Fitting an antibody to the DUF2917 domain-containing protein of Andreprevotia

A surface that mixes exposed hydrocarbon with charged side chains and bare backbone poses a chemical problem: a binder must cover the nonpolar parts without leaving polar groups stripped of water and unpartnered. The DUF2917 domain-containing protein from Andreprevotia offered such a surface to an antibody Fv. All structures and binding effects described here came from computation rather than measurement.

The target sequence, possibly one domain of the protein, was: MLNDQQHLNIPEQLQALPCGRVVVLPANAQVNVHAGLLWITDDGDQDIVLAAGNSHRGQGRMLAEALEPALFDVDRPDATPVAG

The starting heavy and light chains were: VH: EVKLEESGGGLVQAGGSMKLSCVASGFDLRTYDMNWVRQSPEKGLEWVAEIREKALGGATHYAESVKGRFSISRDDSRSTVYLQMNNLRAEDTGIYYCTRETDEPFGLMDYWGQGTSVTVSS VL: DIVLTQSPASLAVSPGQRATISCRPSESNSIAIFYSVNWFQQKPGQPPKLLIYASSRLNSGVPARFTGSGSGTDFSLNIHPMEEDDIAMYFCQQMYHLGWTFGGGTKLEIK

Predicted structure:
């Protein structure tokens, strides 16, 4: 049987971040938010708050903090498309 | 190979202090968040403290039961994490493990040391 | 605060049969995705060893007879076929807010 990415487990390509937790994101990556709120800062002192359905490509090193519990994925600049 | 070696445990009187060490090898400690987790027969496994990597400001977080009494720190140049435990209580008795935390997926304790035993006598 | 309730506390299973261990987080929450769990195995005198993460993904080197499933407030670890090497304590774990909580453990024995 083929894997079904719609199972109720945390999806393989999606990442979850509890409220208040901060993580370092890959440089120059695109962040795609599926649920919650993410606060993104980068080396240029740019502040962006992303809600569900929104995306942002950062410049340089990025930090992400969940202002509400958040679900997101990250597209790296030189990554192979999602289907690995 | 990844290894974590805890030391510094032993017998201590209630109200006393003790400092644990965790020496890391086989990976670059600088880029990892690290944790202490303890285990006792009465309470099972309990998370104790986290210290974030320097890129995340070296932020620290503590379980409510140890807040104000325990202090986690790191010396990346020596590949070592510490747990300073003050004002120890009988309920702090247990085996203390050092754990490595992943960043993909976030928050996964993928490697544990063998533990060091702490006994707090009343 | 999240409490992880494991059941049963102790389980005896014949070799070759199926062992099932339950983990139930206490919090009711509309964001079920934050209740995914990790599973650890601990043999006597050893530290916990990661078996399964993100509810269903096998850690490297873990035999395929271990499977994890569930979501929300109902998670399980399944071992089939049960082998003598699987005698151990099993713990579920969940990340919450800025920390972690563990289940109380399940002792698995050969019947």
């Amino acid at each position: 049987m083929l894997n079904d990415q719609q199972h109720l487990n945390i999806p393989e390509q999606l990442q979850a971040l509890p409220c208040g937790r901060v993580v370092v994101l890959p440089a120059n990556a695109q962040v795609n938010v599926h649920a919650g709120l993410l606060w993104i800062t980068d080396d240029g002192d740019q502040d962006i708050v992303l809600a569900a359905g929104n995306s942002h490509r950062g410049q340089g090193r990025m930090l992400a903090e969940a202002l509400e519990p958040a679900l997101f994925d990250v597209d790296r600049p030189d990554a192979t498309p999602v289907a690995g | 190979e990844v290894k974590l070696e805890e030391s510094g445990g032993g017998l201590v009187q209630a109200g006393g202090s003790m400092k644990l060490s965790c020496v890391a090898s086989g990976f670059d400690l600088r880029t990892y968040d690290m944790n202490w987790v303890r285990q006792s027969p009465e309470k099972g496994l309990e998370w104790v403290a986290e210290i974030r990597e320097k890129a995340l400001g070296g932020a620290t977080h503590y379980a409510e039961s140890v807040k104000g009494r325990f202090s986690i720190s790191r010396d990346d140049s020596r590949s070592t994490v510490y747990l300073q435990m003050n004002n120890l209580r009988a309920e702090d008795t247990g085996i203390y493990y050092c754990t490595r935390e992943t960043d993909e997926p976030f928050g996964l304790m993928d490697y544990w040391g063998q533990g060091t035993s702490v006994t707090v006598s009343s | 605060d999240i409490v992880l309730t494991q059941s049963p506390a102790s389980l005896a299973v014949s070799p070759g049969q199926r062992a099932t261990i339950s983990c139930r987080p206490s919090e009711s929450n509309s964001i079920a995705i934050f209740y995914s769990v990790n599973w650890f195995q601990q043999k006597p005198g050893q530290p916990p060893k990661l078996l399964i993460y993100a509810s269903s993904r096998l850690n490297s080197g873990v035999p395929a007879r271990f499977t994890g499933s569930g979501s929300g407030t109902d998670f399980s670890l399944n071992i089939h076929p049960m082998e003598e090497d699987d005698i151990a304590m099993y713990f579920c774990q969940q990340m919450y807010h800025l920390g972690w909580t563990f289940g109380g453990g399940t002792k698995l024995e050969i019947k």

Numbering is sequential along each chain. Binder residues are labelled heavy or light, and all others belong to the target. At the start, heavy E50 and E101 formed salt bridges with target R21, against which light M95, L98 and W100 packed. Heavy L56 and F106 lay on the strand around target V23. Each variant was built on the running best and compared with it.

Against the target, light L98N made for a better predicted binder. The leucine, in CDR-L3, had only rested against R21, whereas the asparagine hydrogen-bonded to it, and heavy R52 also came to pack on R21. An amide can accept a hydrogen bond from arginine, as leucine cannot, which probably explained the gain. This variant became the running best.

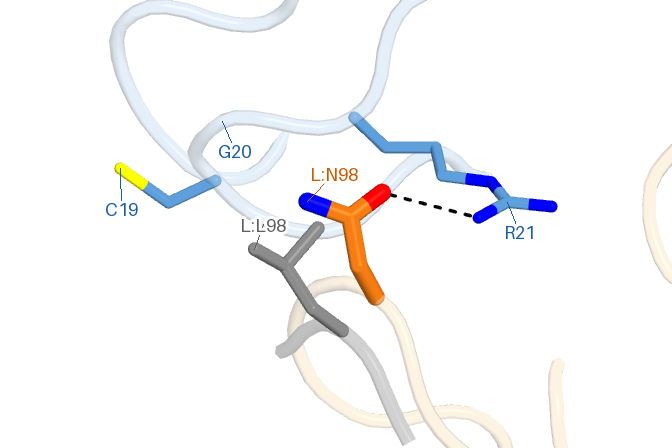
Light L98N beside target C19, G20 and R21, with the old side chain gray, the new one orange and target residues blue. Here and below, any dashes link polar atoms that lie close in one sampled model; only those that persist from model to model count as bonds in the text.

For the variant combining heavy R52E, heavy E104F and light M95A, the predicted verdict was a severely impaired binder. Heavy R52 had hydrogen-bonded to the V22 backbone despite lying near the like charge of R21, heavy E104 had paired with R76, and light M95 had covered P18 and R21. No reliable placement emerged for the variant, so the damage could not be traced to one change.

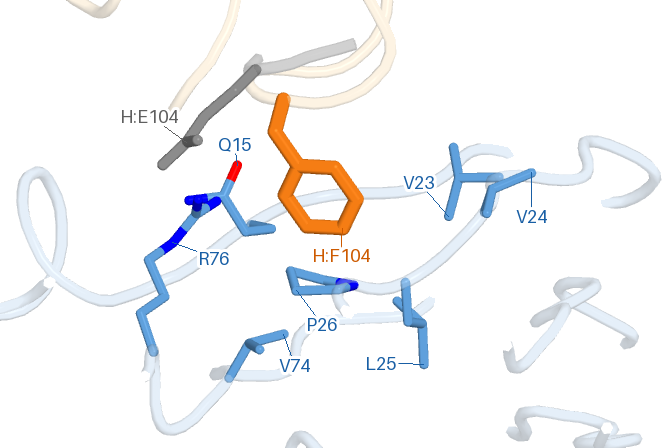
Heavy E104F with target Q15, V23, L25 and R76.

Heavy D33N, computed against the running best, came out strongly negative for binding. This CDR-H1 aspartate had only grazed R21, yet its amide counterpart left the model unable to position the antibody with confidence. So slight a contact did not explain the result. Since the shape hardly changed, the negative charge may have mattered, attracting R21 or organizing the neighboring loops.

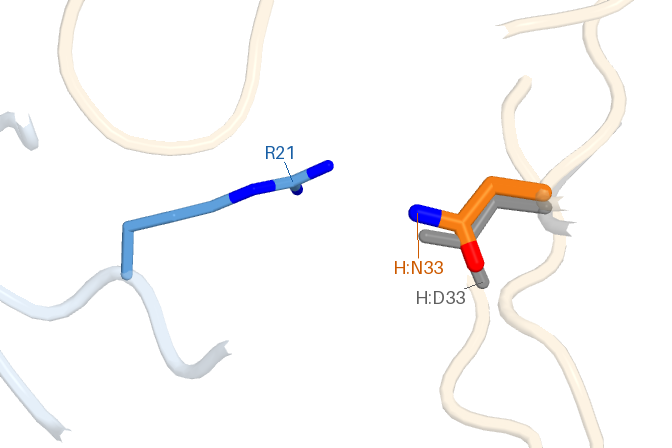
Heavy D33N near target R21, overlaid on the earlier design's pose.

With heavy E50K, E53N and E104Q, predicted binding deteriorated sharply, and no dependable complex was found. Heavy E53 had merely brushed V24, but the other glutamates had formed salt bridges, heavy E50 with R21 and heavy E104 with R76. A lysine facing R21 would turn attraction into repulsion, a plausible cause that this combination did not isolate.

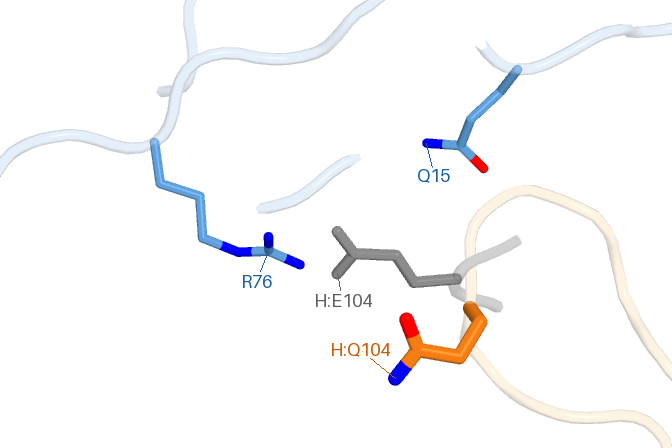
Heavy E104Q with target Q15 and R76, overlaid on the earlier design's pose.

The variant with heavy P105L, heavy F106Y and light A32V seemed, in the model, to bind far less strongly than the running best. In CDR-H3, heavy P105 had skimmed Q15, while heavy F106 had packed on Q15, V23, L25 and F72 and made a backbone hydrogen bond to Q15. Light A32 had rested on P69. The new arrangement was unresolved, though a tyrosine hydroxyl might have been costly in that largely nonpolar patch.

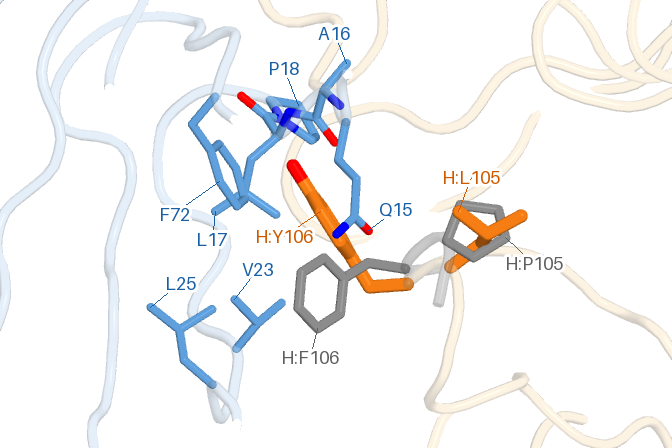
Heavy F106Y and P105L with target Q15, V23, L25 and F72, overlaid on the earlier design's pose.

Heavy R52G, heavy F106Y and light Y96H together made for a much worse predicted binder, without a trustworthy binding geometry. Glycine removed the side chain that had reached R21 and the V22 backbone, and tyrosine again added a hydroxyl to the ring beside V23. Light Y96 had only a marginal contact with P18. The separate effects remained unknown.

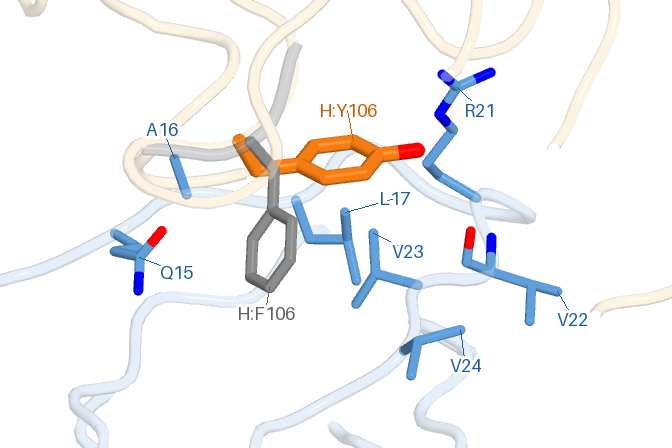
Heavy F106Y with target Q15, L17 and V23, overlaid on the earlier design's pose.

For heavy P105Q, heavy F106Q and light N98E, the computed verdict was an impaired binder. Heavy Q105 found no lasting partner. Heavy Q106 lay against L17, R21 and V23, giving up the phenylalanine's contacts with Q15, L25 and F72. Light E98 lost the hydrogen bond to R21 and formed no stable salt bridge in its place, so an acid near this arginine was not automatically useful. Light A32 also left P69, and light H97 lost its hydrogen bond to the C19 backbone.

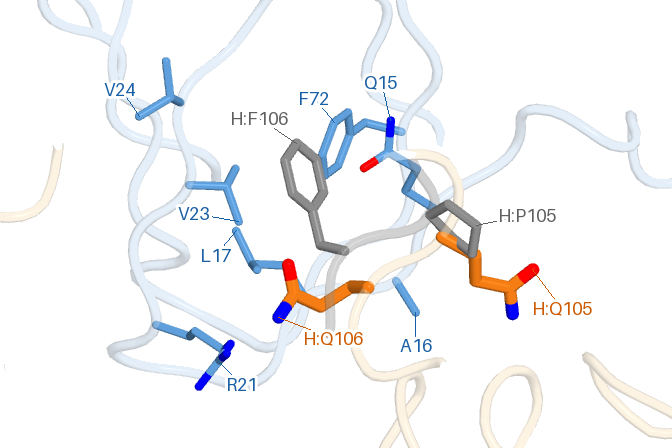
Heavy F106Q and P105Q with target Q15, L17, R21, V23 and F72.

Heavy E50S, heavy D103N and light A32S gave a computed outcome that was strongly negative for binding. Serine could not reproduce the salt bridge from heavy E50 to R21, heavy D103 lost its charge at the fringe of Q15, and light A32 gained a hydroxyl where it had met nonpolar P69. With no credible pose to inspect, the missing salt bridge was only a suspect.

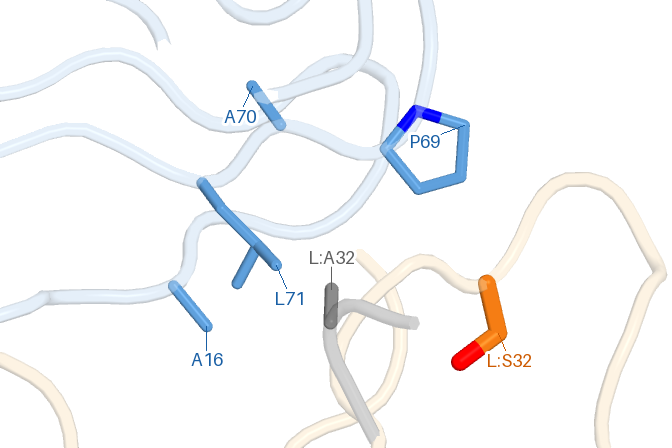
Light A32S with target A16, P69, A70 and L71, overlaid on the earlier design's pose.

For the variant carrying heavy F106Y, light I31W and light H97L, predicted binding deteriorated. The antibody shifted on the target. Heavy Y106 hydrogen-bonded to the A16 backbone and packed on L17 and V23, abandoning Q15, L25 and F72. Light W31 lay on P18 and R21, whereas the isoleucine had met L71, and light L97 traded the bond to C19 for packing on G20 and R21. These new contacts apparently did not repay the losses, which included heavy L56 on V23, light A32 on P69 and light M95 on P18.

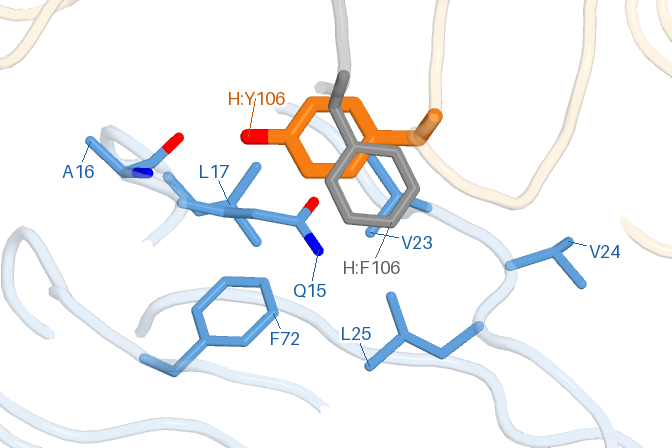
Heavy F106Y with target Q15, A16, L17, V23, L25 and F72.

With light H97L alone, the antibody was predicted to bind less strongly than the running best. Leucine again replaced the hydrogen bond to the C19 backbone with packing on G20 and R21, and the pose moved. Light I31 reached P69, but light A32, Y35 and M95 lost P69, L71 and P18, respectively. A bulky nonpolar side chain probably suited this turn of exposed backbone poorly and displaced its neighbors.

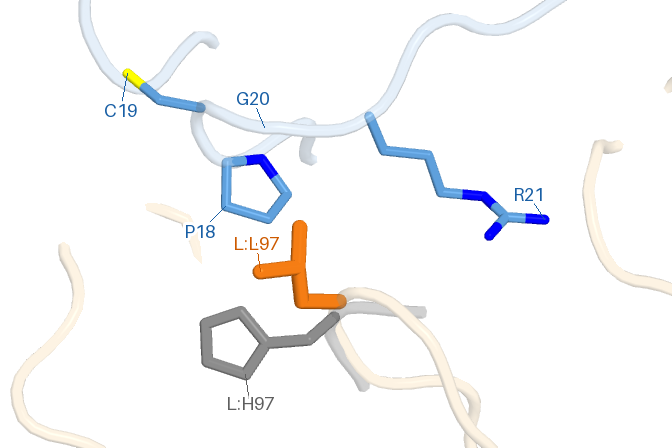
Light H97L with target P18, C19, G20 and R21, the old binder overlaid on the new pose.

Heavy L56F, heavy E104N and light A32E made for a far worse predicted binder, whose position on the target was uncertain. Heavy L56, in CDR-H2, had fitted along V22, V23 and V24, where a rigid ring might not have sat as well. The other changes removed the salt bridge to R76 and put a charge where light A32 had touched P69. Any of them could have contributed.

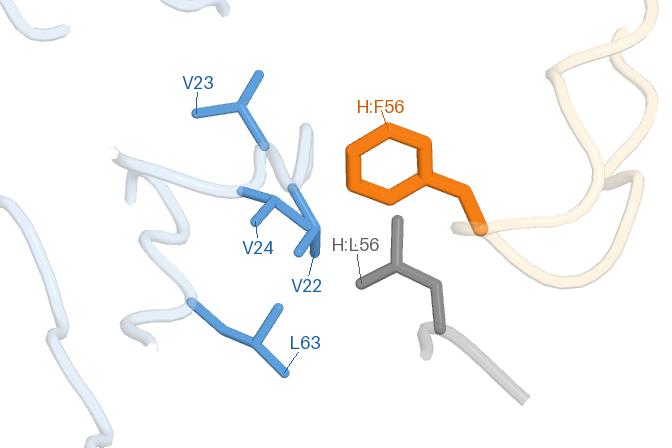
Heavy L56F with target V22, V23, V24 and L63.

For heavy E104F, heavy P105Y and light H97G, the predicted verdict was an improved binder. In a shifted pose, heavy F104 gave up the R76 salt bridge and made a backbone hydrogen bond to Q15, while heavy Y105 packed on Q15, which proline had scarcely reached. Light G97 lost the bond to C19 and only brushed P18, C19 and R21. Light F34 gained A35, P69 and L71, as light I31 and Y35 left L71 and light A32 left P69.

No single change could be credited, but neither the R76 salt bridge nor the C19 hydrogen bond was indispensable. The earlier trouble with light L97 thus looked more like a matter of its shape, and heavy E104F had now appeared in both a losing and a winning combination. All three changes were carried forward.

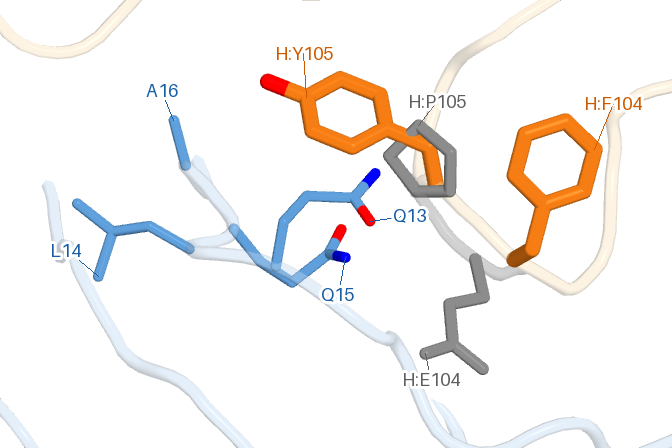
Heavy E104F and P105Y with target Q13, L14, Q15 and A16, the old binder overlaid on the new pose.

Heavy D28T, light A32I and light M95L, computed against the new running best, came out positive for binding. Heavy D28 and light A32 had lacked steady partners in that pose. Heavy T28 now packed on D4, where an aspartate would have met a like charge, and light I32, in CDR-L1, spread across A16, P18, P69, A70 and L71. Light L95 kept the methionine's contacts with P18 and R21. Light Y35 gained L14 and L71 and light N98 packed on R21, while light F34 left A35 and P69 and heavy R52 stopped packing on R21. Filling the nonpolar patch with isoleucine was a plausible, though unisolated, source of the gain. This variant became the running best.

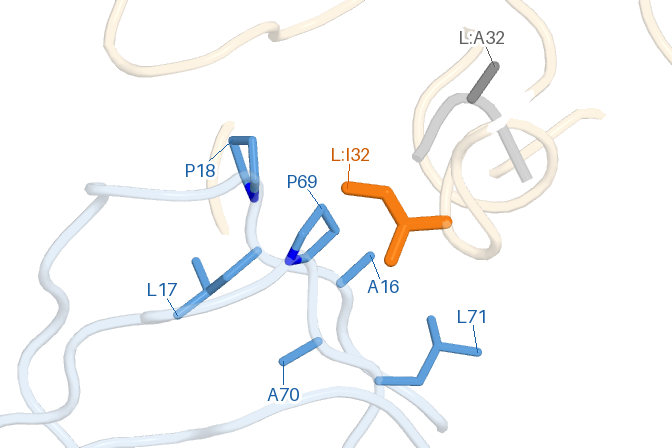
Light A32I with target A16, P18, P69, A70 and L71, the old binder overlaid on the new pose.

With heavy A55E, predicted binding deteriorated severely. The alanine had lain just within reach of V24, R61 and L63. Glutamate might have paired with R61, but no convincing complex formed. Perhaps there was too little room for a longer, charged side chain beside the valine and leucine.

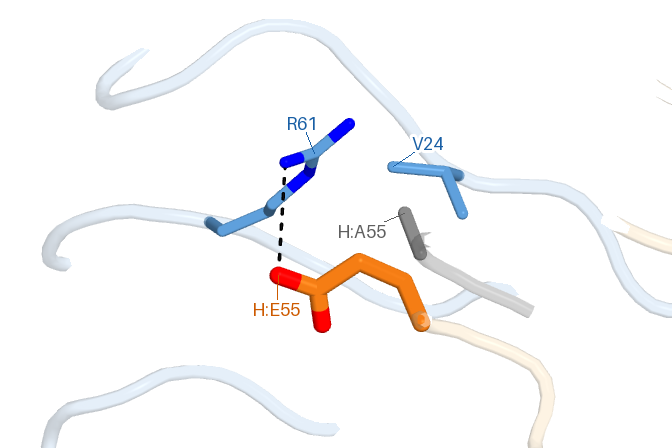
Heavy A55E with target V24 and R61.

The variant with heavy T31D, heavy E50Q and light S36K was modelled to bind much less strongly than the running best, and it had no well-defined pose. Heavy T31 had lain at the edge of D4 and Q6, so aspartate risked repelling D4. Light S36 had grazed A16, which offered lysine no countercharge. Glutamine at heavy position 50 removed the charge that paired with R21. Every replacement of heavy E50 had accompanied a large predicted loss, though always alongside other changes.

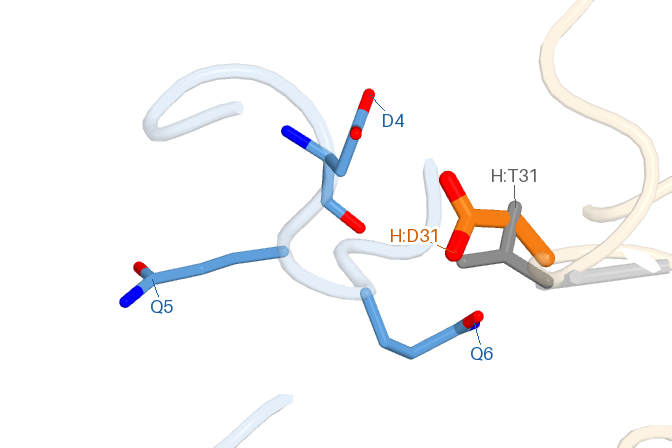
Heavy T31D with target D4, Q5 and Q6, overlaid on the earlier design's pose.

Heavy E53D, heavy F106I and light L95V made for a much worse predicted binder. The shorter heavy D53 lost the glutamate's hydrogen bond to Q6. Heavy I106 kept Q15, V23 and F72 and gained L17, but no longer reached I10 or L25. Light V95 held P18 and lost R21. Although light Y35 gained A16, light I31 left A35 and light I32 left A16 and P18. Each change preserved broad chemical character while reducing size, suggesting that reach mattered.

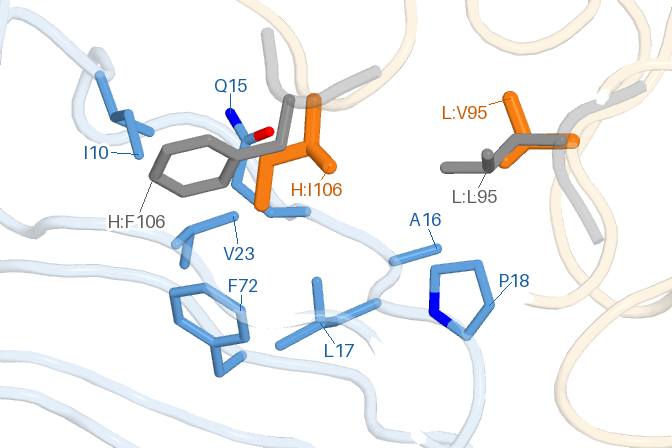
Heavy F106I and light L95V with target I10, Q15, L17, P18, V23 and F72.

The best design overall therefore carried heavy D28T, E104F and P105Y with light A32I, M95L, H97G and L98N. It was predicted to bind far better than the starting antibody, through a confidently modelled interface.

Its sequences were: VH: EVKLEESGGGLVQAGGSMKLSCVASGFTLRTYDMNWVRQSPEKGLEWVAEIREKALGGATHYAESVKGRFSISRDDSRSTVYLQMNNLRAEDTGIYYCTRETDFYFGLMDYWGQGTSVTVSS VL: DIVLTQSPASLAVSPGQRATISCRPSESNSIIIFYSVNWFQQKPGQPPKLLIYASSRLNSGVPARFTGSGSGTDFSLNIHPMEEDDIAMYFCQQLYGNGWTFGGGTKLEIK

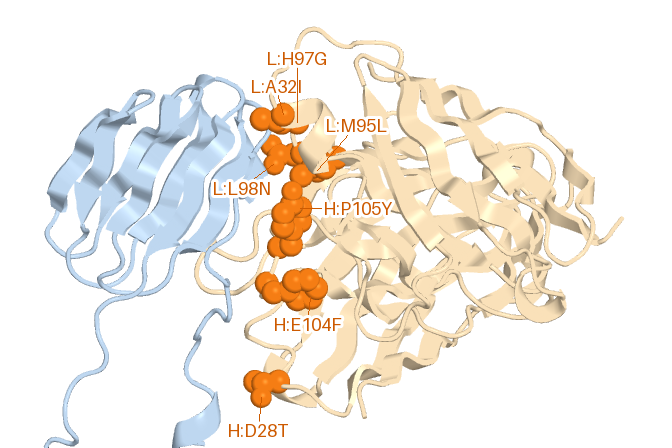
The final complex, with the target pale blue, the binder pale orange and side chains that differ from the start as orange spheres.

The predictions favored a binder that surrounded target R21 with acids at heavy 33, 50 and 101, a neutral amide at light 98, and packing from light L95 and W100. They favored covering the nonpolar surfaces with phenylalanine at heavy 106 against I10, V23, L25 and F72, leucine at heavy 56 along V22 to V24, and isoleucine at light 32 between P18 and L71. Aromatic residues at heavy 104 and 105 suited the Q13 to Q15 stretch, with the former bonding through its backbone. Polar contacts completed the interface: heavy R30 with D4, heavy R52 with the V22 backbone, heavy E53 with Q6, heavy D103 with N9 and light R57 with Q13.

The clearest changes to avoid, each tested alone, were neutralizing heavy D33, placing glutamate at heavy 55 and placing leucine at light 97. Evidence from combinations also argued, less directly, against replacing heavy E50, R52 or F106, or shrinking light 95.